# Substitutions in an antibody against an SHSP domain protein

An arginine on a β-strand offers both its backbone and its side chain to the starting antibody. It belongs to the target, an SHSP domain-containing protein from Cytophagales.

Target sequence: MPLIRQLQWDELDLLQGLEVIPTEYDDGAGVQYRVEKQGLVLLISLWPATGVVDVTLTHPAADAILLDLRVAVRGTVRYNNDKRGEYLEFPDCVLVSRLGLGEEEAAFSPNLAGRSMLVAVRPHVSIFFE

Starting antibody Fv: VH: QVQLQESGPGLVKPSETLSLTCTVSGFSVKFYDLHWVRQAPGKGLEWLGVIVPKGGTAYNTPFTSRLTISVDTSKNQFSLKLSSVTAADTAVYYCARDENNPLAHWGQGTLVTVSS VL: EIVLTQSPDFQSVTPKEKVTITCRASQSVRSFLHWYQQKPDQSPKLLIKHASTLESGIPSRFSGSGSGTDFTLTINSLEAEDAATYYCQQSFKSPYTFGQGTKLEIK

Folding the sequences together gives this model.
Amino acid sequence: MPLIRQLQWDELDLLQGLEVIPTEYDDGAGVQYRVEKQGLVLLISLWPATGVVDVTLTHPAADAILLDLRVAVRGTVRYNNDKRGEYLEFPDCVLVSRLGLGEEEAAFSPNLAGRSMLVAVRPHVSIFFE
Amino acid sequence: QVQLQESGPGLVKPSETLSLTCTVSGFSVKFYDLHWVRQAPGKGLEWLGVIVPKGGTAYNTPFTSRLTISVDTSKNQFSLKLSSVTAADTAVYYCARDENNPLAHWGQGTLVTVSS
Amino acid sequence: EIVLTQSPDFQSVTPKEKVTITCRASQSVRSFLHWYQQKPDQSPKLLIKHASTLESGIPSRFSGSGSGTDFTLTINSLEAEDAATYYCQQSFKSPYTFGQGTKLEIK
Repeated sequence: MPLIRQLQWDELDLLQGLEVIPTEYDDGAGVQYRVEKQGLVLLISLWPATGVVDVTLTHPAADAILLDLRVAVRGTVRYNNDKRGEYLEFPDCVLVSRLGLGEEEAAFSPNLAGRSMLVAVRPHVSIFFE
Repeated sequence: QVQLQESGPGLVKPSETLSLTCTVSGFSVKFYDLHWVRQAPGKGLEWLGVIVPKGGTAYNTPFTSRLTISVDTSKNQFSLKLSSVTAADTAVYYCARDENNPLAHWGQGTLVTVSS
Repeated sequence: EIVLTQSPDFQSVTPKEKVTITCRASQSVRSFLHWYQQKPDQSPKLLIKHASTLESGIPSRFSGSGSGTDFTLTINSLEAEDAATYYCQQSFKSPYTFGQGTKLEIK
């Protein structure tokens, strides 16, 4: 089976879910959303060519990184508004080592089970895996 | 209290590289989007570029081949280098920090004159 | 790139009067439009963020309105210290762009 590299998103879905406009950087190789809410900073970096998303949660006043992870996202990011509230769903995510030595390719194997990563910024920043 | 201060030489010769440093206090450069903006004498404001947390950069189209923005987290500074300058690059240069996109905090500005 | 066009370029204004400055975007910027004041020999100062939100510490005589492509900065009851150049700026799409500026002078 070929590797599945299907990270896709609609910019309007991400605008609706994150309430901010991204910075496109490094000649378009990456896109970063920076959300500041209630003293926390959430960074979401997307690389469409590799299918990788970085999620970093920081507390700038404490000079602290609270969460810093990388996922391979195997599908289309969707904005949802249901009984769980408003959130972005990053489908079929597999955690990837930030060392990056071949594990990114393996993360796109169809034989690996993934989890949805749910990201909300309303009423506060929250991140869930299911 | 958030403060930003530009520093660097006020006179640069044509064809050389303009180099400026922004020293900040009251926040850490590693968590914020940090911008450079310039204003030629008697003219309007021109956005040059931004550096984001973890070091990604975006530059305004005319500057993509000449502009480098970088950060030094150990000194809590970020910098601008603009190569191959001409008289058209004479301007007041500002560093700024955004807050969810508006540029809420600005340095005082530093005039750089490009002249033989 | 998104071009912002301000009107007027220049206005001479009597104190206590209402001043209206407009900014038109070449394409929608939704609410990602901000207003700055710049006095001579000073750096720009943020007045209004996201079209209509007053920045902390800015007098309530300043207000902003609009969305999409048409935006307005209003100064109710102009004060002498409001003599300055005013800029709109969009942050919806890179590259960020500024309007050409509107210079206000006091008669």

All structures and outcomes here are computed predictions, with no laboratory measurement behind them. Antibody residues are marked heavy or light and numbered sequentially along each chain; unmarked residues, like that arginine, R34, are the target's. Each trial modifies the parent, the best design so far.

## Heavy F31Y + heavy Y32W

In CDR-H1, heavy F31 lies against T58, P60 and D63 and makes a backbone hydrogen bond to R34. Heavy Y32 touches R34 and P60. How does enlarging both rings alter recognition?

Predicted recognition worsens, and the antibody cannot be placed with confidence. The surface around P60 may lack room for the added bulk.

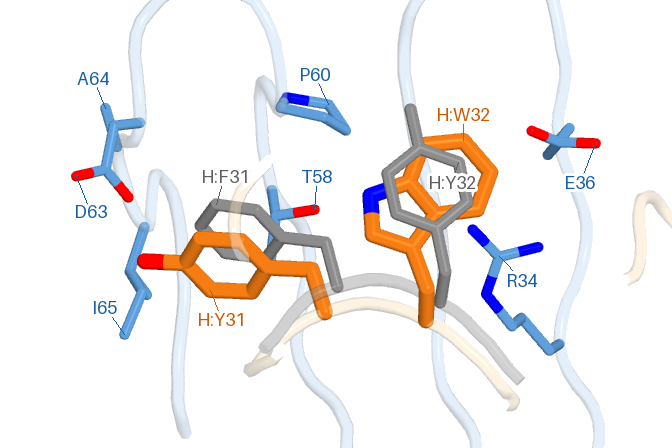
Heavy F31Y + heavy Y32W near R34, T58, P60 and D63, with old side chains gray, new ones orange and target residues blue. In every panel, a dashed line is a polar contact in that particular model; the discussion ignores those that don't recur across predictions.

## Heavy S28H + light R30W

Heavy S28 grazes D63, while light R30 in CDR-L1 rests on helical L15. Does binding get worse or better with rings at both positions?

Worse, the prediction says. No reliable pose emerges, so contacts cannot tell us why.

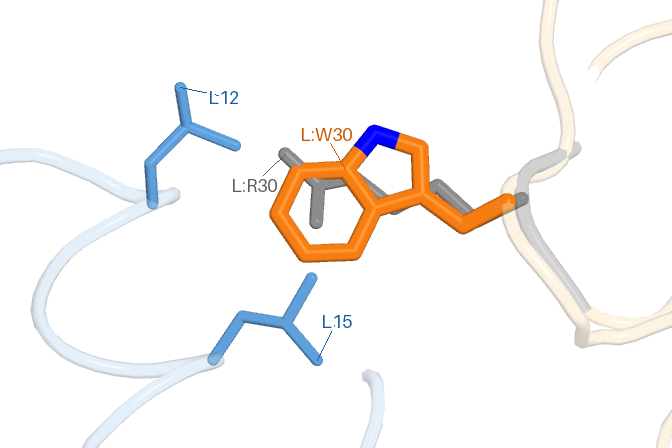
Light R30W beside target L12 and L15.

## Heavy V52T + light R30L

Heavy V52 in CDR-H2 nestles against T23, Y25 and Q32, and light R30 meets L15. Does substituting threonine and leucine help or hurt?

It hurts predicted binding and leaves the pose uncertain. Threonine replaces a valine methyl with a hydroxyl, which may be costly to bury, though the leucine could also be responsible.

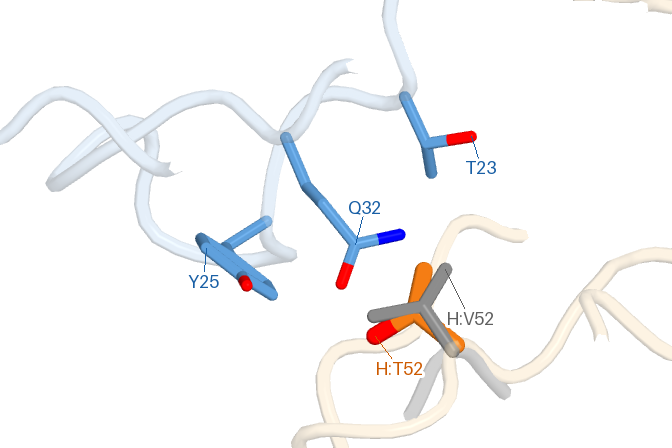
Heavy V52T among target T23, Y25 and Q32.

## Heavy D33N + light F92Y

Heavy D33 in CDR-H1 lightly contacts T23, Q32 and R34. Light F92 in CDR-L3 covers I21. Is this pair of substitutions an upgrade over the parent?

Yes, a large predicted upgrade, and it becomes the parent. Both positions keep their partners, while light K93 gains a salt bridge to E11 and light R30 leaves L15. Neutral asparagine may be easier to shield from water than aspartate, and tyrosine preserves the ring against I21, but their contributions cannot be separated.

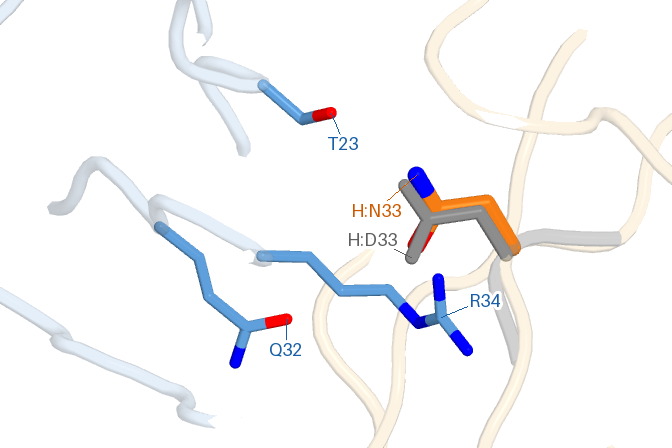
Heavy D33N near target T23, Q32 and R34.

## Heavy Y32W + heavy V52Y

In this parent, heavy Y32 leans on R34, and heavy V52 on T23, Y25 and Q32. What do larger side chains do to recognition?

Predicted recognition worsens sharply, with no dependable pose. Tyrosine may overfill the valine's space, or tryptophan may crowd R34.

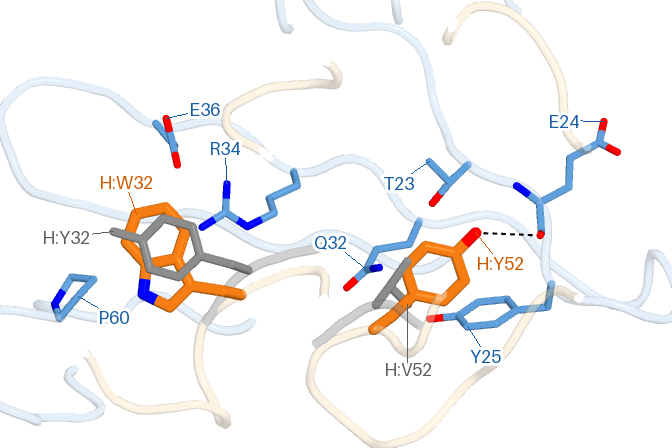
Heavy Y32W + heavy V52Y with target T23, Y25, Q32, R34 and P60.

## Heavy Y32F + heavy N33D

Heavy Y32, against R34, loses its hydroxyl. Heavy N33, skimming T23, Q32 and R34, reverts to aspartate. Should we expect worse or better binding?

Far worse, by the computation. Heavy F32 contacts R34, V41 and P60, while heavy D33 loses touch with Q32 and the light K93 salt bridge disappears. Since the ring still packs, the restored charge is a plausible cause, although the missing hydroxyl may matter too.

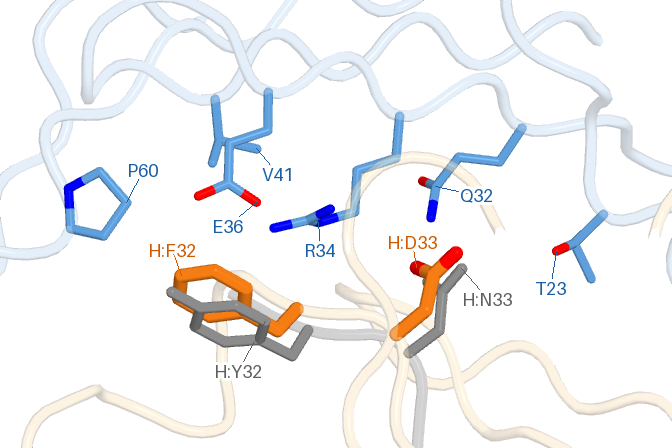
Heavy Y32F + heavy N33D near target T23, R34, V41 and P60.

## Heavy N33R + heavy T57V

Heavy N33 sits at the edge of T23, Q32 and R34. Heavy T57 in CDR-H2 hydrogen-bonds to D26, backbone to backbone. Do arginine and valine help or hurt?

They hurt predicted binding badly, and no convincing complex results. A long, positive side chain beside R34 could bring crowding and repulsion; the valine's share is unknown.

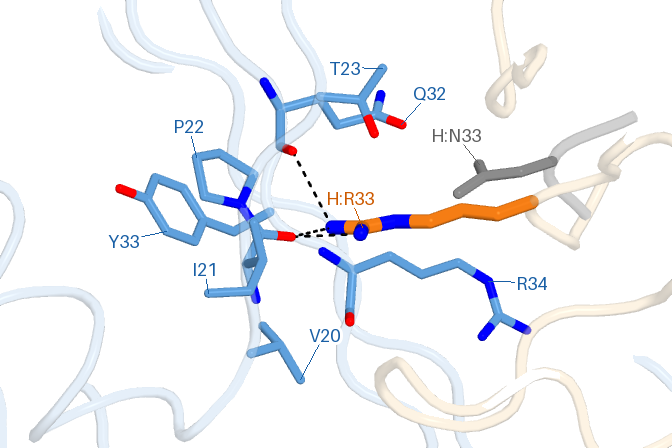
Heavy N33R near target I21, T23, Q32 and R34.

## Heavy V50A + light S94Y

Heavy V50 in CDR-H2 just reaches T23, and light S94 in CDR-L3 brushes E24. Is shrinking one and enlarging the other an upgrade?

No, it is a predicted downgrade. Heavy A50 makes no lasting contact and the light K93 salt bridge goes, yet light Y94 packs against T23 and hydrogen-bonds to it, and heavy N100 gains contact with V20 and E36. The contacts do not readily explain the decline; perhaps alanine leaves a cavity.

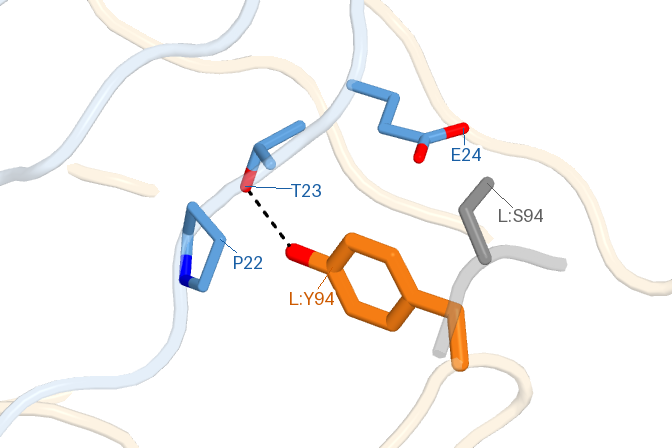
Light S94Y beside target P22, T23 and E24.

## Heavy N33Y + light F32M

Heavy N33 only grazes T23, Q32 and R34, whereas light F32 in CDR-L1 lies on L15 and I21. How do tyrosine and methionine alter recognition?

Predicted recognition is about unchanged, so the parent stays. Heavy Y33 packs against the residues asparagine grazes and hydrogen-bonds to Q32. Light M32 keeps I21 but loses L15, heavy Y32 shifts from R34 to P60, and heavy V52 loses T23. Gains and losses may cancel.

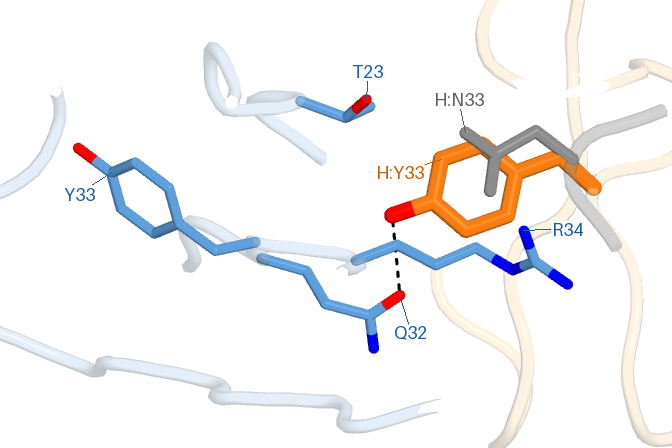
Heavy N33Y with target T23, Q32 and R34.

## Heavy K30N + heavy P53T

Heavy K30 in CDR-H1 forms a salt bridge with D63. Heavy P53 in CDR-H2 touches L43 and makes a backbone hydrogen bond to Q32. Does replacing both make binding worse or better?

Worse, according to the prediction. Heavy T53 keeps proline's contacts, but heavy N30 disengages and heavy K54 loses its hydrogen bond to T56. Lost charge pairing or a looser loop could explain this.

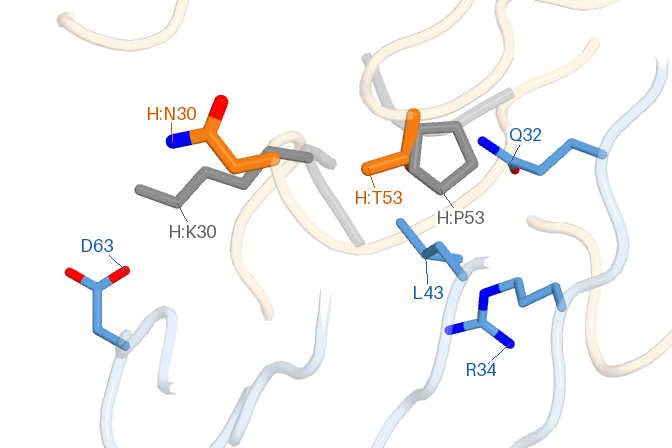
Heavy K30N + heavy P53T near target Q32, L43 and D63.

## Heavy F31N + heavy P53Q

Heavy F31 spreads across T58, P60 and D63, while heavy P53 meets L43. Do amide side chains here help or hurt?

They hurt predicted binding greatly. The backbone hydrogen bonds to R34 and Q32 survive, as does the L43 contact, but heavy N31 loses the ring's packing. That loss is a likely cause, though removing proline may contribute.

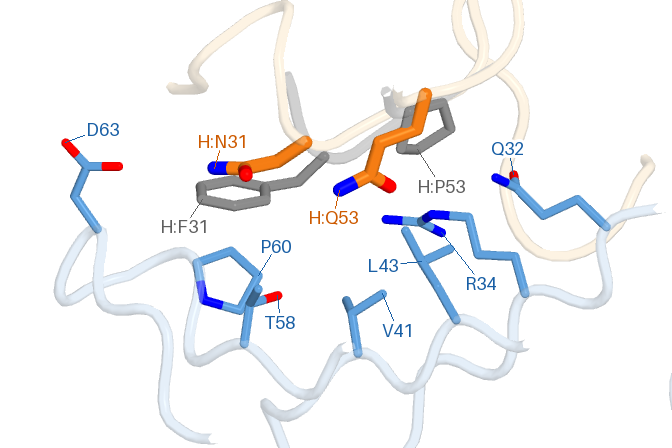
Heavy F31N + heavy P53Q with target L43, T58, P60 and D63.

## Heavy A58S + heavy P102S

Heavy A58 in CDR-H2 rests on Y25, and heavy P102 in CDR-H3 has no consistent target contact. Is serine at both positions an upgrade?

Yes, it is a predicted upgrade and becomes the parent. Heavy S58 only brushes T23 and E24, and heavy S102 remains unengaged. Elsewhere, heavy Y32 gains P60 and heavy N100 gains V20, although heavy E99 approaches the like-charged E36. The backbone-to-backbone bond from heavy T57 to D26 and the light K93 salt bridge both go. The loops may settle more favorably, but the serines' own contacts offer no explanation.

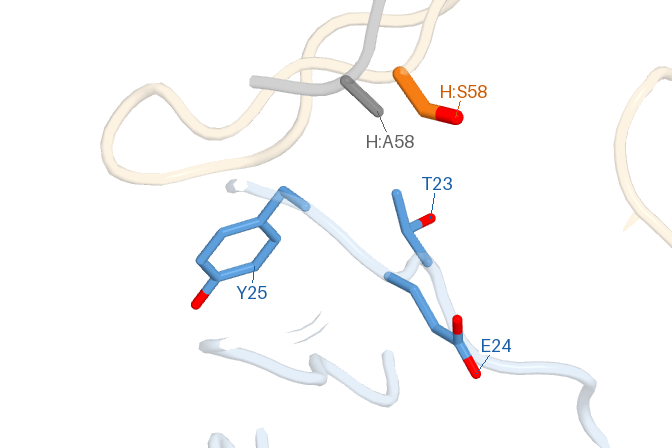
Heavy A58S beside target T23, E24 and Y25.

## Heavy V52T + light F32I

Heavy V52 still contacts T23, Y25 and Q32, and light F32 now spans L15, V20 and I21. How does recognition respond to threonine and isoleucine?

It deteriorates steeply in the prediction, leaving no trustworthy pose. Isoleucine may cover the hydrophobic patch less well than a ring. Heavy V52T again accompanies a loss, but again not alone.

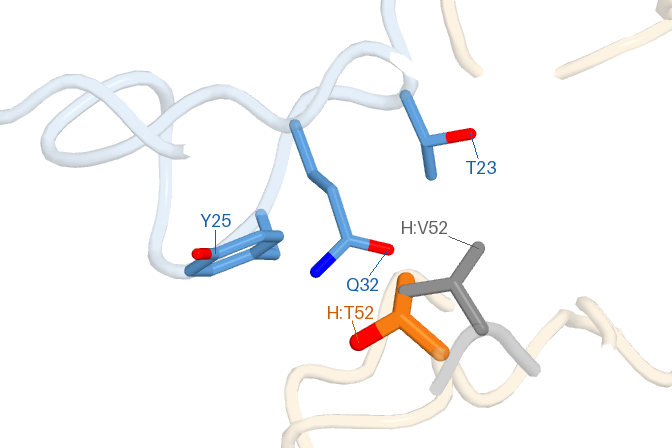
Heavy V52T with target T23, Y25 and Q32.

## Heavy Y32H + light Y92K

Heavy Y32 lies against R34 and P60, and light Y92 against I21. Is binding worse or better without these tyrosines?

It is expected to be worse. Heavy H32 hydrogen-bonds to R34 but loses P60, light K92 trades I21 for a salt bridge with E11, and heavy N100 releases V20 and E36. The new polar contacts apparently fail to repay the lost packing.

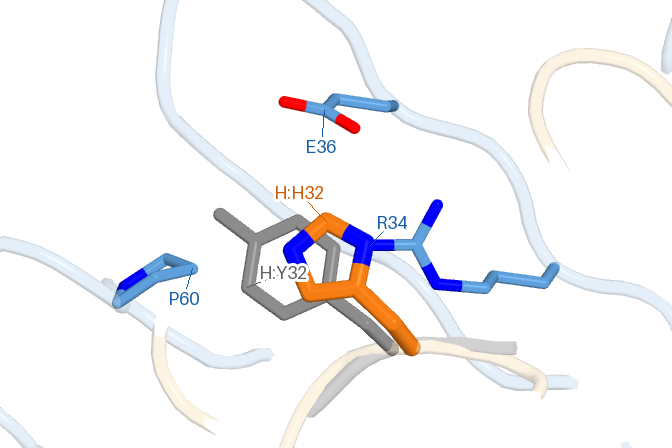
Heavy Y32H near target R34, E36 and P60.

## Heavy K30N + heavy K54H

Heavy K30 pairs with D63, while heavy K54 in CDR-H2 pairs with D68 and hydrogen-bonds to T56. Does replacing these lysines help or hurt?

It hurts predicted binding. Heavy N30 has no stable partner, and heavy H54 merely skims Q32. These shorter, largely neutral side chains probably lack the reach and charge to engage the aspartates.

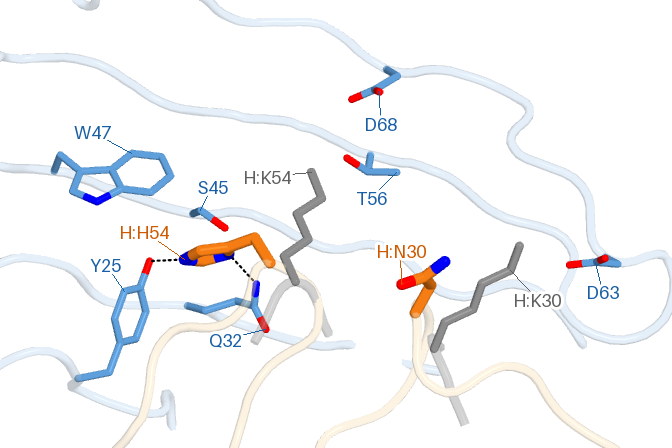
Heavy K30N + heavy K54H with target Q32, T56, D63 and D68.

## Heavy D33N + heavy A58S + heavy P102S + light F92Y

The best design carries these four substitutions. It is predicted to bind far better than the start, with a confidently modelled interface.

Final sequence: VH: QVQLQESGPGLVKPSETLSLTCTVSGFSVKFYNLHWVRQAPGKGLEWLGVIVPKGGTSYNTPFTSRLTISVDTSKNQFSLKLSSVTAADTAVYYCARDENNSLAHWGQGTLVTVSS VL: EIVLTQSPDFQSVTPKEKVTITCRASQSVRSFLHWYQQKPDQSPKLLIKHASTLESGIPSRFSGSGSGTDFTLTINSLEAEDAATYYCQQSYKSPYTFGQGTKLEIK

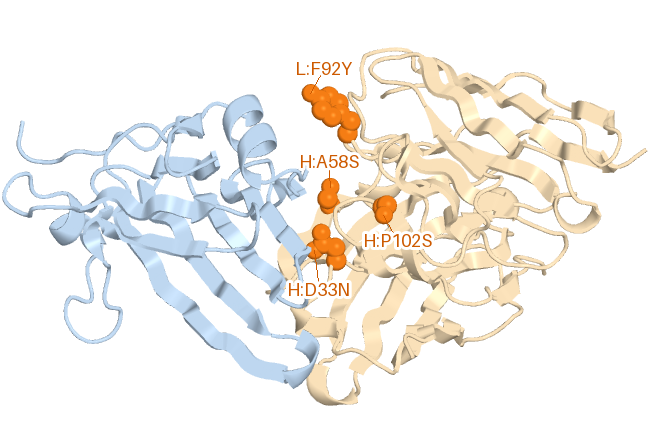
The whole final complex, with the target pale blue, the antibody pale orange and side chains that differ from the start as orange spheres.

## What this target wants

The predictions favor aromatic rings on two patches: heavy F31 and heavy Y32 around R34, T58 and P60, and light F32 and light Y92 around L15, V20 and I21. Along the strands they favor compact, nonpolar residues, with heavy V52 against T23, Y25 and Q32, and heavy P53 against L43. Long, positive side chains at heavy 30 and heavy 54 suit D63 and D68. In CDR-H3, heavy N100 and heavy N101 hydrogen-bond to the target backbone at E36 and I21, though neither is varied.

Because substitutions come in pairs, each preference is an inference. Heavy 33 appears to suit a neutral residue, and serines at heavy 58 and heavy 102 are favored together. The predictions discourage tryptophan at heavy 32, bulk or polarity at heavy 52, removing the lysines that face the aspartates, and giving up aromatic packing for a new hydrogen bond or salt bridge.